# Fitting a minibinder to a GreA/GreB domain protein

The chemical problem at this site is to cover an oily surface with charges scattered around it. Leucines, isoleucines and phenylalanines lie close to arginines and acidic residues, and a binder must accommodate both kinds. The target is a transcription elongation factor GreA/GreB C-terminal domain-containing protein from Rhodobacterales, possibly one domain of it. All structures and changes in binding here are computed, not measured at the bench.

Target sequence: MTIVNLAQPPTGGDFRSIFARTAAETGFLLTANDRSGVERMLRHRGTKHAPNPALLNGLLRHKLRISQPAPEPVPPTLVVAGCHVTYMISGEGARSGTLVMSSVPVPGRLLVATLLGATLLGMRKMQKVPLLRDTGEIDTLVVLDVAPPPEFDAA

Starting binder: MTLKEIKEVIKEKLKEKGMSKYKNFEELVNDFSFFVIFSGPESKEEIEEEIDEYEEEFEEYLKEN

Predicted structure:
Amino acid sequence: MTIVNLAQPPTGGDFRSIFARTAAETGFLLTANDRSGVERMLRHRGTKHAPNPALLNGLLRHKLRISQPAPEPVPPTLVVAGCHVTYMISGEGARSGTLVMSSVPVPGRLLVATLLGATLLGMRKMQKVPLLRDTGEIDTLVVLDVAPPPEFDAA
Amino acid sequence: MTLKEIKEVIKEKLKEKGMSKYKNFEELVNDFSFFVIFSGPESKEEIEEEIDEYEEEFEEYLKEN
């Protein structure tokens, strides 16, 4: 028999303690580099070109709020900026792209400054999470694979 | 549920508890909406139960502003 909450310290009426417990349960992990990148993006209005910047800003702030620090060395299964991620949205086939800390669209790149990219950042391989769409609909997103960015030819 | 539906459930429940009078009410609704999306209440009833369970915490947060 496992006693799970008996020694937990009292929490006052702090709304943030609710988020802290939930953050541990969701399991999002951010590296220090990615956390800083998101903070810079928010500070410098890097989301201004999104279809709904207020919504994207809210999601990015939430991600910062609930994410735990990633362990070092960074697990190869963790979605970080620069990685190539393969993912699936419920009802669709698998798709992939390189996740980048940017707001400038380039074919083959997934921007952290999108609802999809912001959700992918800090997920782990085989993690399944809700995906908020620009329409307000909520789908399911799963990461199928994570790979480092392609290296240029070994010389 | 959609984001709009989630926000409406949260707003309605908090208004029933008299919390819409606080100036940061809309901010709380928005913040809690993301909690709901990612953290597990999957129905109107579950959202309302969560709000009932943490009523004092919601109100203390609102009073601090």
């Amino acid at each position: 028999m496992t006693i799970v909450n008996l020694a937990q310290p009292p929490t006052g009426g702090d709304f943030r303690s609710i988020f802290a417990r939930t953050a541990a349960e969701t399991g999002f992990l951010l590296t220090a580099n990615d956390r800083s990148g998101v903070e810079r993006m928010l500070r410098h209005r890097g989301t201004k070109h999104a279809p709904n910047p207020a919504l994207l800003n809210g999601l990015l702030r939430h991600k910062l709020r609930i994410s735990q620090p990633a362990p070092e060395p960074v697990p190869p299964t963790l979605v970080v900026a620069g990685c190539h991620v393969t993912y699936m949205i419920s009802g669709e086939g698998a798709r992939s792209g390189t996740l980048v800390m940017s707001s400038v669209p380039v074919p083959g790149r997934l921007l952290v400054a999108t609802l999809l990219g912001a959700t992918l950042l800090g997920m782990r391989k085989m993690q399944k999470v809700p995906l908020l769409r620009d329409t307000g609909e909520i789908d399911t997103l799963v990461v199928l694979d994570v790979a480092p960015p392609p290296e240029f030819d070994a010389a | 549920m959609t984001l709009k539906e989630i926000k409406e459930v949260i707003k309605e429940k908090l208004k029933e508890k008299g919390m819409s009078k606080y100036k940061n009410f809309e901010e709380l609704v928005n913040d809690f909406s993301f909690f709901v999306i990612f953290s597990g209440p999957e129905s109107k009833e579950e959202i309302e139960e969560e709000i009932d369970e943490y009523e004092e915490e919601f109100e203390e947060y609102l009073k601090e502003n």

The binder has 65 residues and three helices, with helix 2 making most of the contacts. Each candidate is made from the running best, initially this starting design, and compared with it.

## Helix 2 and its neighbours

With I37P and Y54Q, predicted binding weakens sharply, and no reliable pose emerges. The binder's Ile37, in helix 2, normally rests on the target's Leu132 and Ile138, while its Tyr54, in helix 3, lies against the target's Ile18. Proline interrupts helical hydrogen bonding and glutamine gives up an aromatic face, so either could be responsible.

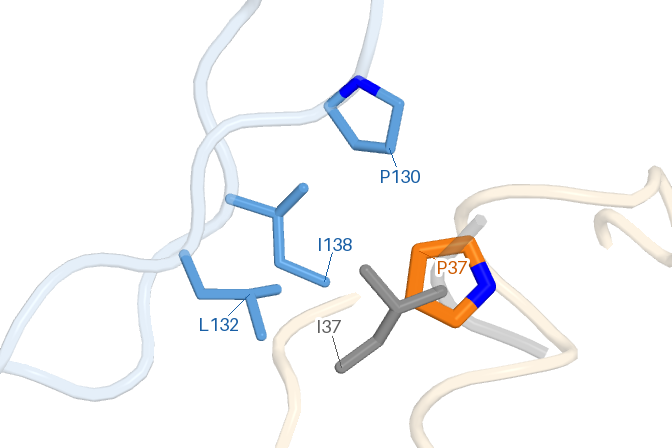
I37P beside the target's Pro130, Leu132 and Ile138, with the old side chain gray, the new one orange and target residues blue. The close-ups each come from a single predicted structure, whose polar contacts are dashed; the description keeps to bonds found in a majority of the models.

The I6G and I37V changes seem to hurt badly, again leaving the predicted pose uncertain. Valine shortens the binder's reach toward the target's Leu132 and Ile138. The binder's Ile6 only grazes that same Ile138, but glycine may destabilize helix 1, where it sits.

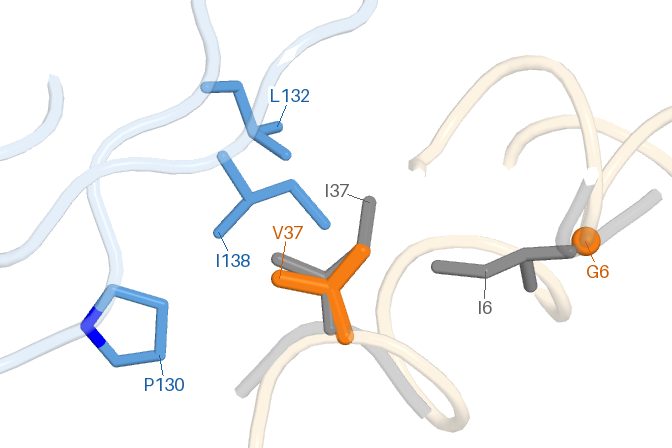
I37V and I6G with the target's Pro130, Leu132 and Ile138.

The D31L/E57Y variant's predicted engagement with the target fades steeply, with no dependable placement. Leucine cannot keep the salt bridge from the binder's Asp31, in helix 2, to the target's Arg65. Tyrosine also puts a bulky ring where helix 3's Glu57 meets the target's Ile18, and the two effects cannot be separated.

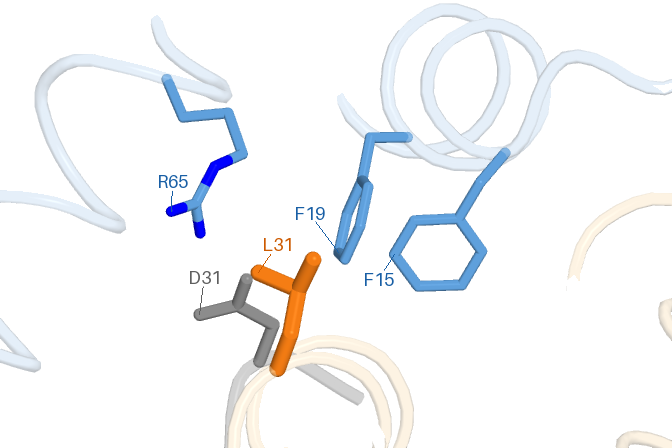
D31L, laid onto the earlier pose, with the target's Phe15, Phe19 and Arg65.

For F34L with F38K, the modelled fit is far worse than that of the running best, and the binder finds no convincing position. Both rings project from helix 2: Phe34 covers the target's Leu55, Gly58, Leu59 and His62, and Phe38 meets the target's Phe28, Leu59, His62 and Pro130. Shrinking one and putting a charge in place of the other plausibly spoils this largely nonpolar core.

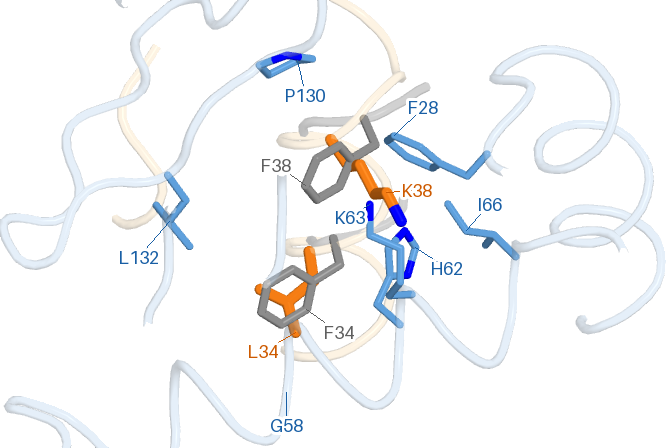
F38K and F34L, laid onto the earlier pose, with target residues including Phe28, Gly58, His62 and Pro130.

As a result of D31E, predicted affinity is gained, and this candidate becomes the running best. The salt bridge to the target's Arg65 persists. Glutamate's extra methylene might ease the geometry, but the contact itself does not explain the gain.

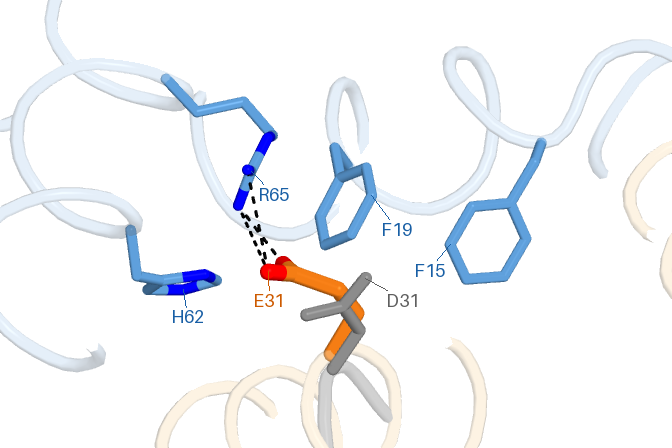
D31E with the target's Phe15, Phe19, His62 and Arg65.

## The face shared by helices 2 and 3

With L28E and F58L, computed binding weakens greatly. The binder's Leu28 in helix 2 and Phe58 in helix 3 both lean on the target's Phe15. Leu58 keeps that contact, but Glu28 makes no stable one, and the binder's Ile37 loses the target's Leu132. A carboxylate is a poor partner for a phenyl ring, which makes L28E the likelier culprit.

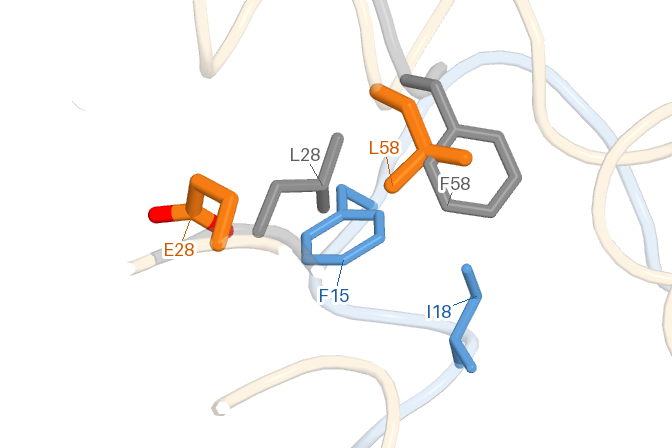
F58L and L28E with the target's Phe15 and Ile18.

The F38L and E64F changes seem to hurt severely, and the prediction settles on no clear pose. The binder's Glu64, at the end of helix 3, merely brushes the target's Gly13, so suspicion falls on position 38. Leucine is still hydrophobic, but may be too small to span the target's Phe28, Leu59, His62 and Pro130.

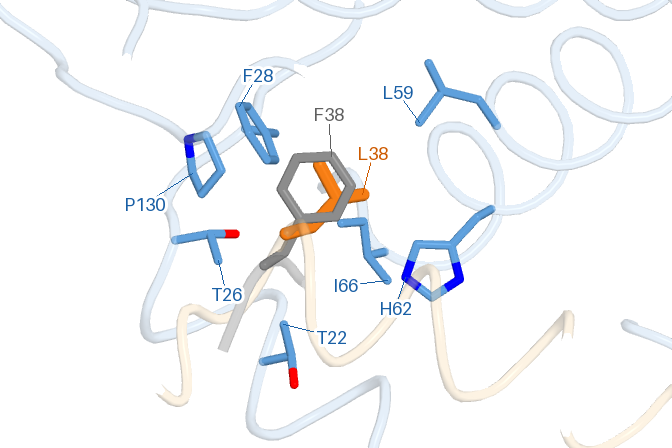
F38L with target residues including Phe28, Leu59, His62 and Pro130.

The I6G/F35Q/Y54I variant's modelled engagement fades drastically, leaving no trustworthy pose. In the running best, helix 2's Phe35 touches the target's Ile18 and Thr22, and the binder's Tyr54 hydrogen-bonds to the target's Arg21, which an isoleucine side chain cannot do. With glycine also entering helix 1, no single mutation can be blamed.

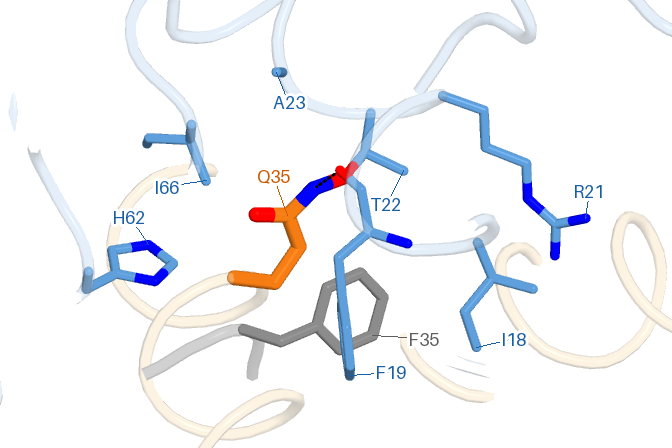
F35Q with target residues including Ile18, Arg21, Thr22 and His62.

For E27D, P41L and E46M together, the predicted fit is better than that of the running best, and all three are carried forward. They sit in helix 2, the following loop and helix 3, and none has a lasting target contact before or after. The binder's Ile37 picks up the target's Pro130, so the benefit may be indirect.

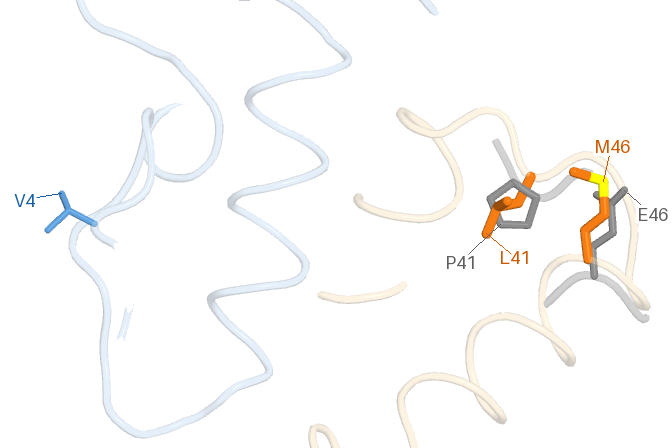
P41L and E46M with the target's Val4.

As a result of F34S and Y61K, much predicted affinity is lost, along with any well-defined pose. Serine is too small and polar to replace the binder's Phe34 over the target's Leu55 and Leu59. Lysine meanwhile removes the helix 3 ring that lay on the target's Phe15, so both mutations give up nonpolar packing.

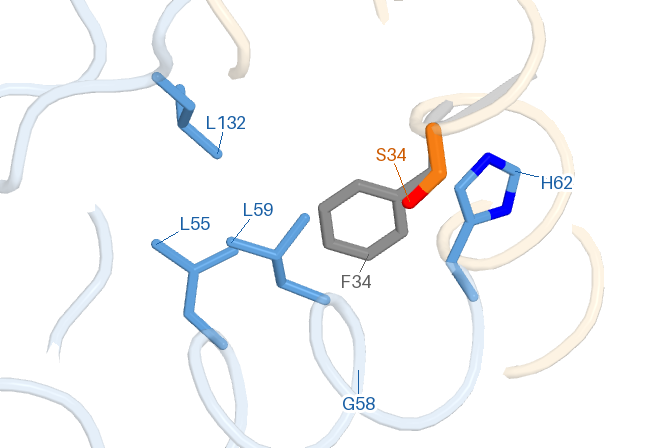
F34S, laid onto the earlier pose, with the target's Leu55, Gly58, Leu59, His62 and Leu132.

With E31S and F32I, predicted binding weakens markedly. The binder's Ser31 touches the target's Phe15 instead of pairing with Arg65. Next along helix 2, Phe32 had rested on that same Phe15, whereas Ile32 only skims the target's Phe19. The pose shifts and the binder's Phe35 leaves the target's Ile18, suggesting that the acid, the ring or both help hold the helix in register.

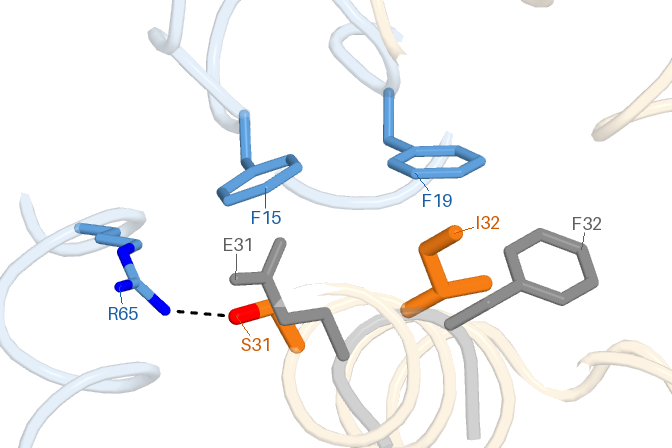
E31S and F32I with the target's Phe15, Phe19 and Arg65.

## The rim and the aromatic centre

The T2K change seems to do essentially nothing to predicted binding and is set aside. In the binder's N-terminal loop, Thr2 grazes the target's Gly136, while lysine reaches Glu137 and forms a salt bridge. At an exposed edge, such a pair may only repay the cost of displacing water.

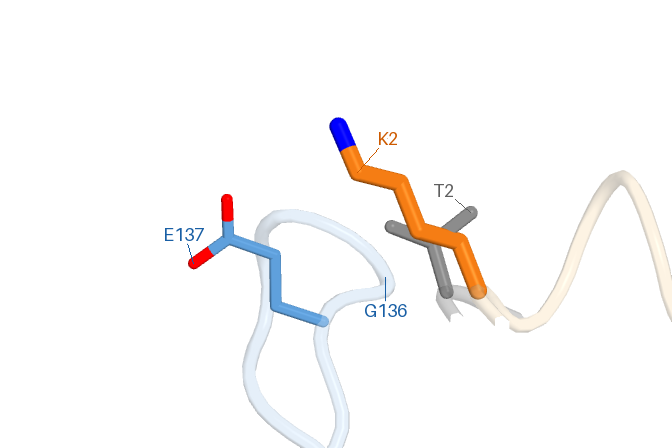
T2K with the target's Gly136 and Glu137.

The F58W/E64L variant's engagement likely fades in the prediction. The binder's Phe58 now touches the target's Phe15 and Ile18, but tryptophan keeps only Phe15, perhaps because the larger ring fits awkwardly. Leu64 drops the binder's faint contact with the target's Gly13. The binder's Glu57 also loses the target's Asp14, although its Phe34 gains Leu132.

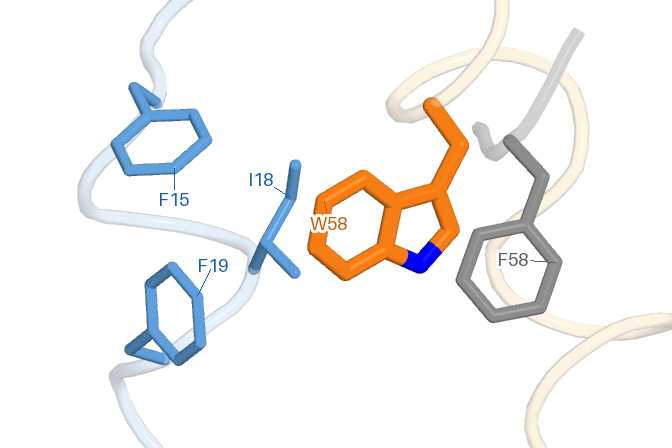
F58W with the target's Phe15, Ile18 and Phe19.

For the reversion E31D, the computed fit is about equal to that of the running best, so Glu31 stays. Either acid pairs with the target's Arg65. The earlier advantage of glutamate does not recur in this background, suggesting that charge matters more than length.

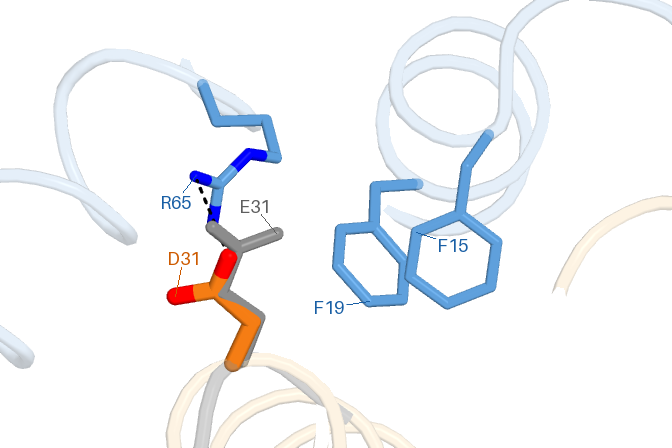
E31D with the target's Phe15, Phe19 and Arg65.

As a result of F34L and I37L, predicted affinity falls a long way, and no credible pose remains. The binder gives up its ring over the target's Gly58 and reshapes the side chain against the target's Pro130 and Ile138. Both replacements are hydrophobic, so shape appears to matter at one or both positions.

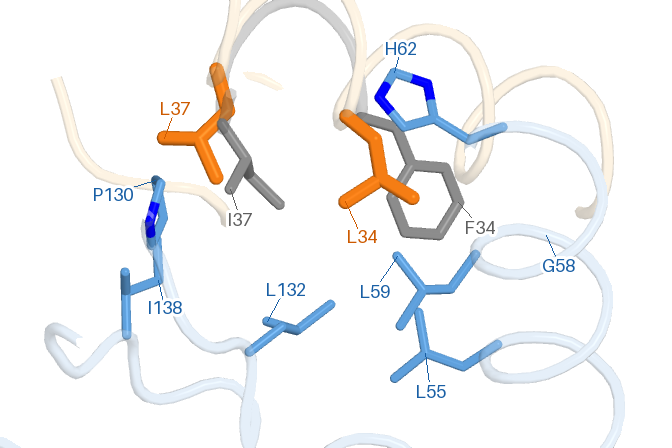
F34L and I37L with target residues including Gly58, Leu59, Pro130 and Ile138.

With K11E and S39L, predicted binding improves, and both enter the running best. Position 11, in helix 1, stays clear of the target. In helix 2, Ser39 hardly reaches the target's Thr22, whereas leucine settles against Ile18, Arg21, Thr22 and Glu25. The binder's Phe35 adds the target's Phe15 and His62, and its Phe38 adds Thr26. Broader packing is the likely explanation, though S39L is not tested alone.

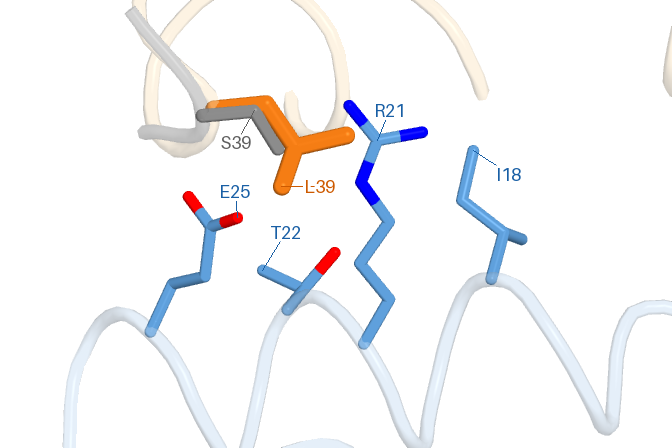
S39L with the target's Ile18, Arg21, Thr22 and Glu25.

## Along helix 2 and its flanks

The F34I, F35M and E60L changes seem to hurt predicted binding heavily. The binder's Ile34 keeps the same partners as phenylalanine, Met35 loses the target's Phe15 and Thr22, and Leu60 removes a helix 3 charge near the target's Asp14. Despite that relief and some new contacts, the binder's Leu28 and Phe58 leave the target's Phe15, and its Leu3 loses a backbone hydrogen bond to the target's Gly136. Altered packing under helix 2 may be unseating distant contacts.

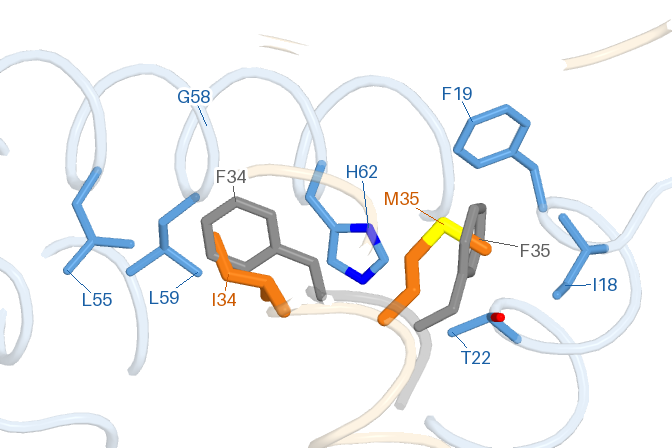
F35M and F34I with target residues including Ile18, Phe19, Gly58 and His62.

The T2K/S33I variant's modelled engagement likely intensifies, and it becomes the running best. The binder's Lys2 again pairs with the target's Glu137, and Ile33 in helix 2 reaches the target's Leu55, which serine did not. The binder's Asp27 gains a salt bridge to the target's Arg61 and its Asn30 meets Ala54 and Leu55, while its Phe35 sheds contacts. Since T2K alone was neutral, albeit in an earlier background, the added hydrophobic contact from S33I is the likelier cause.

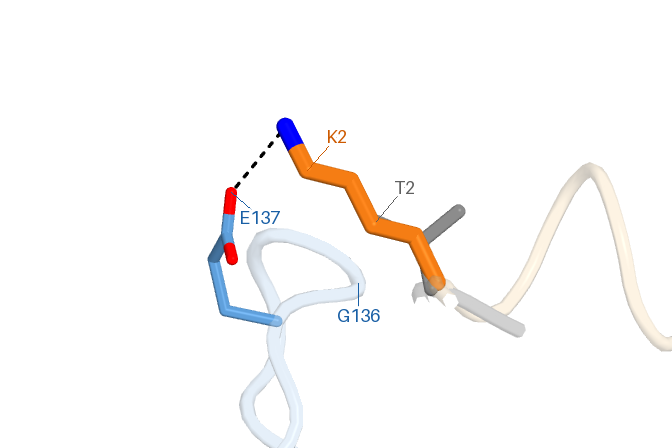
T2K with the target's Gly136 and Glu137.

For N24A, F35Q and F58L together, the predicted fit is better than that of the running best, and all three are kept. Binder position 24, in a loop, stays off the target. By now the binder's Phe35 touches only the target's Ile18, and glutamine keeps that contact while adding His62. The binder's Leu58 lets go of the target's Phe15, and its Phe38 trades the target's Thr26 for Pro130. F35Q and F58L both appeared in poorly predicted candidates earlier, so their companions or the surrounding sequence probably made the difference.

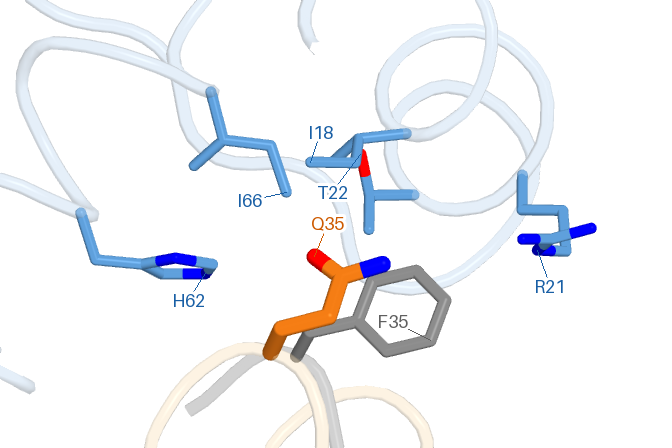
F35Q with the target's Ile18, Arg21, Thr22, His62 and Ile66.

## The assembled interface

That candidate is the overall best, predicted to bind far better than the start, with a confidently modelled interface. It carries T2K, K11E, N24A, E27D, D31E, S33I, F35Q, S39L, P41L, E46M and F58L.

Final binder: MKLKEIKEVIEEKLKEKGMSKYKAFEDLVNEFIFQVIFLGLESKEMIEEEIDEYEEELEEYLKEN

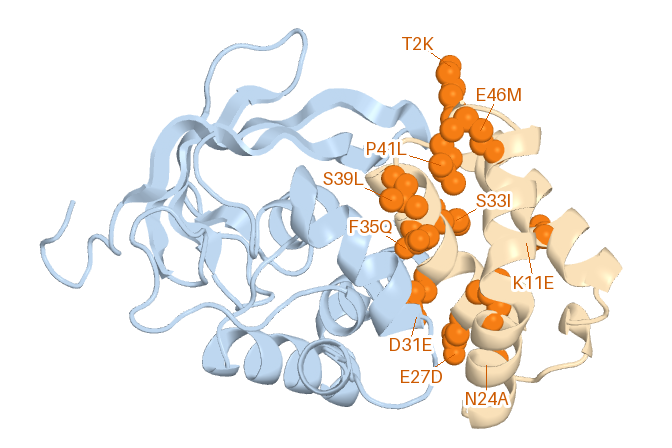
The whole final complex, with the target pale blue, the binder pale orange and side chains that differ from the start as orange spheres.

The predictions favor a hydrophobic ridge on helix 2: phenylalanine at binder position 34 over the target's Leu55, Gly58, Leu59 and His62, isoleucine at 37 against Pro130, Leu132 and Ile138, and phenylalanine at 38 reaching Phe28, Leu59 and Pro130. Every candidate that changes these residues fares far worse, even with conservative replacements, although each also carries another mutation. Isoleucine at 33 extends the ridge toward the target's Leu55, and the binder's Leu3 adds packing and a backbone hydrogen bond to the target's Gly136.

Around that ridge, the predictions favor complementary charge, above all an acid of either length at binder position 31 for the target's Arg65. The binder's Asp27, Glu50 and Lys2 pair with the target's Arg61, Arg21 and Glu137, respectively, though the lysine shows no benefit alone. Binder positions 35 and 58 need not be aromatic in the final context, and Leu39 accompanies a gain without remaining among the final contacts. The predictions argue against shrinking, reshaping or charging the ridge and against removing the acid at 31, and more tentatively against a charge at 28 or glycine and proline within the helices.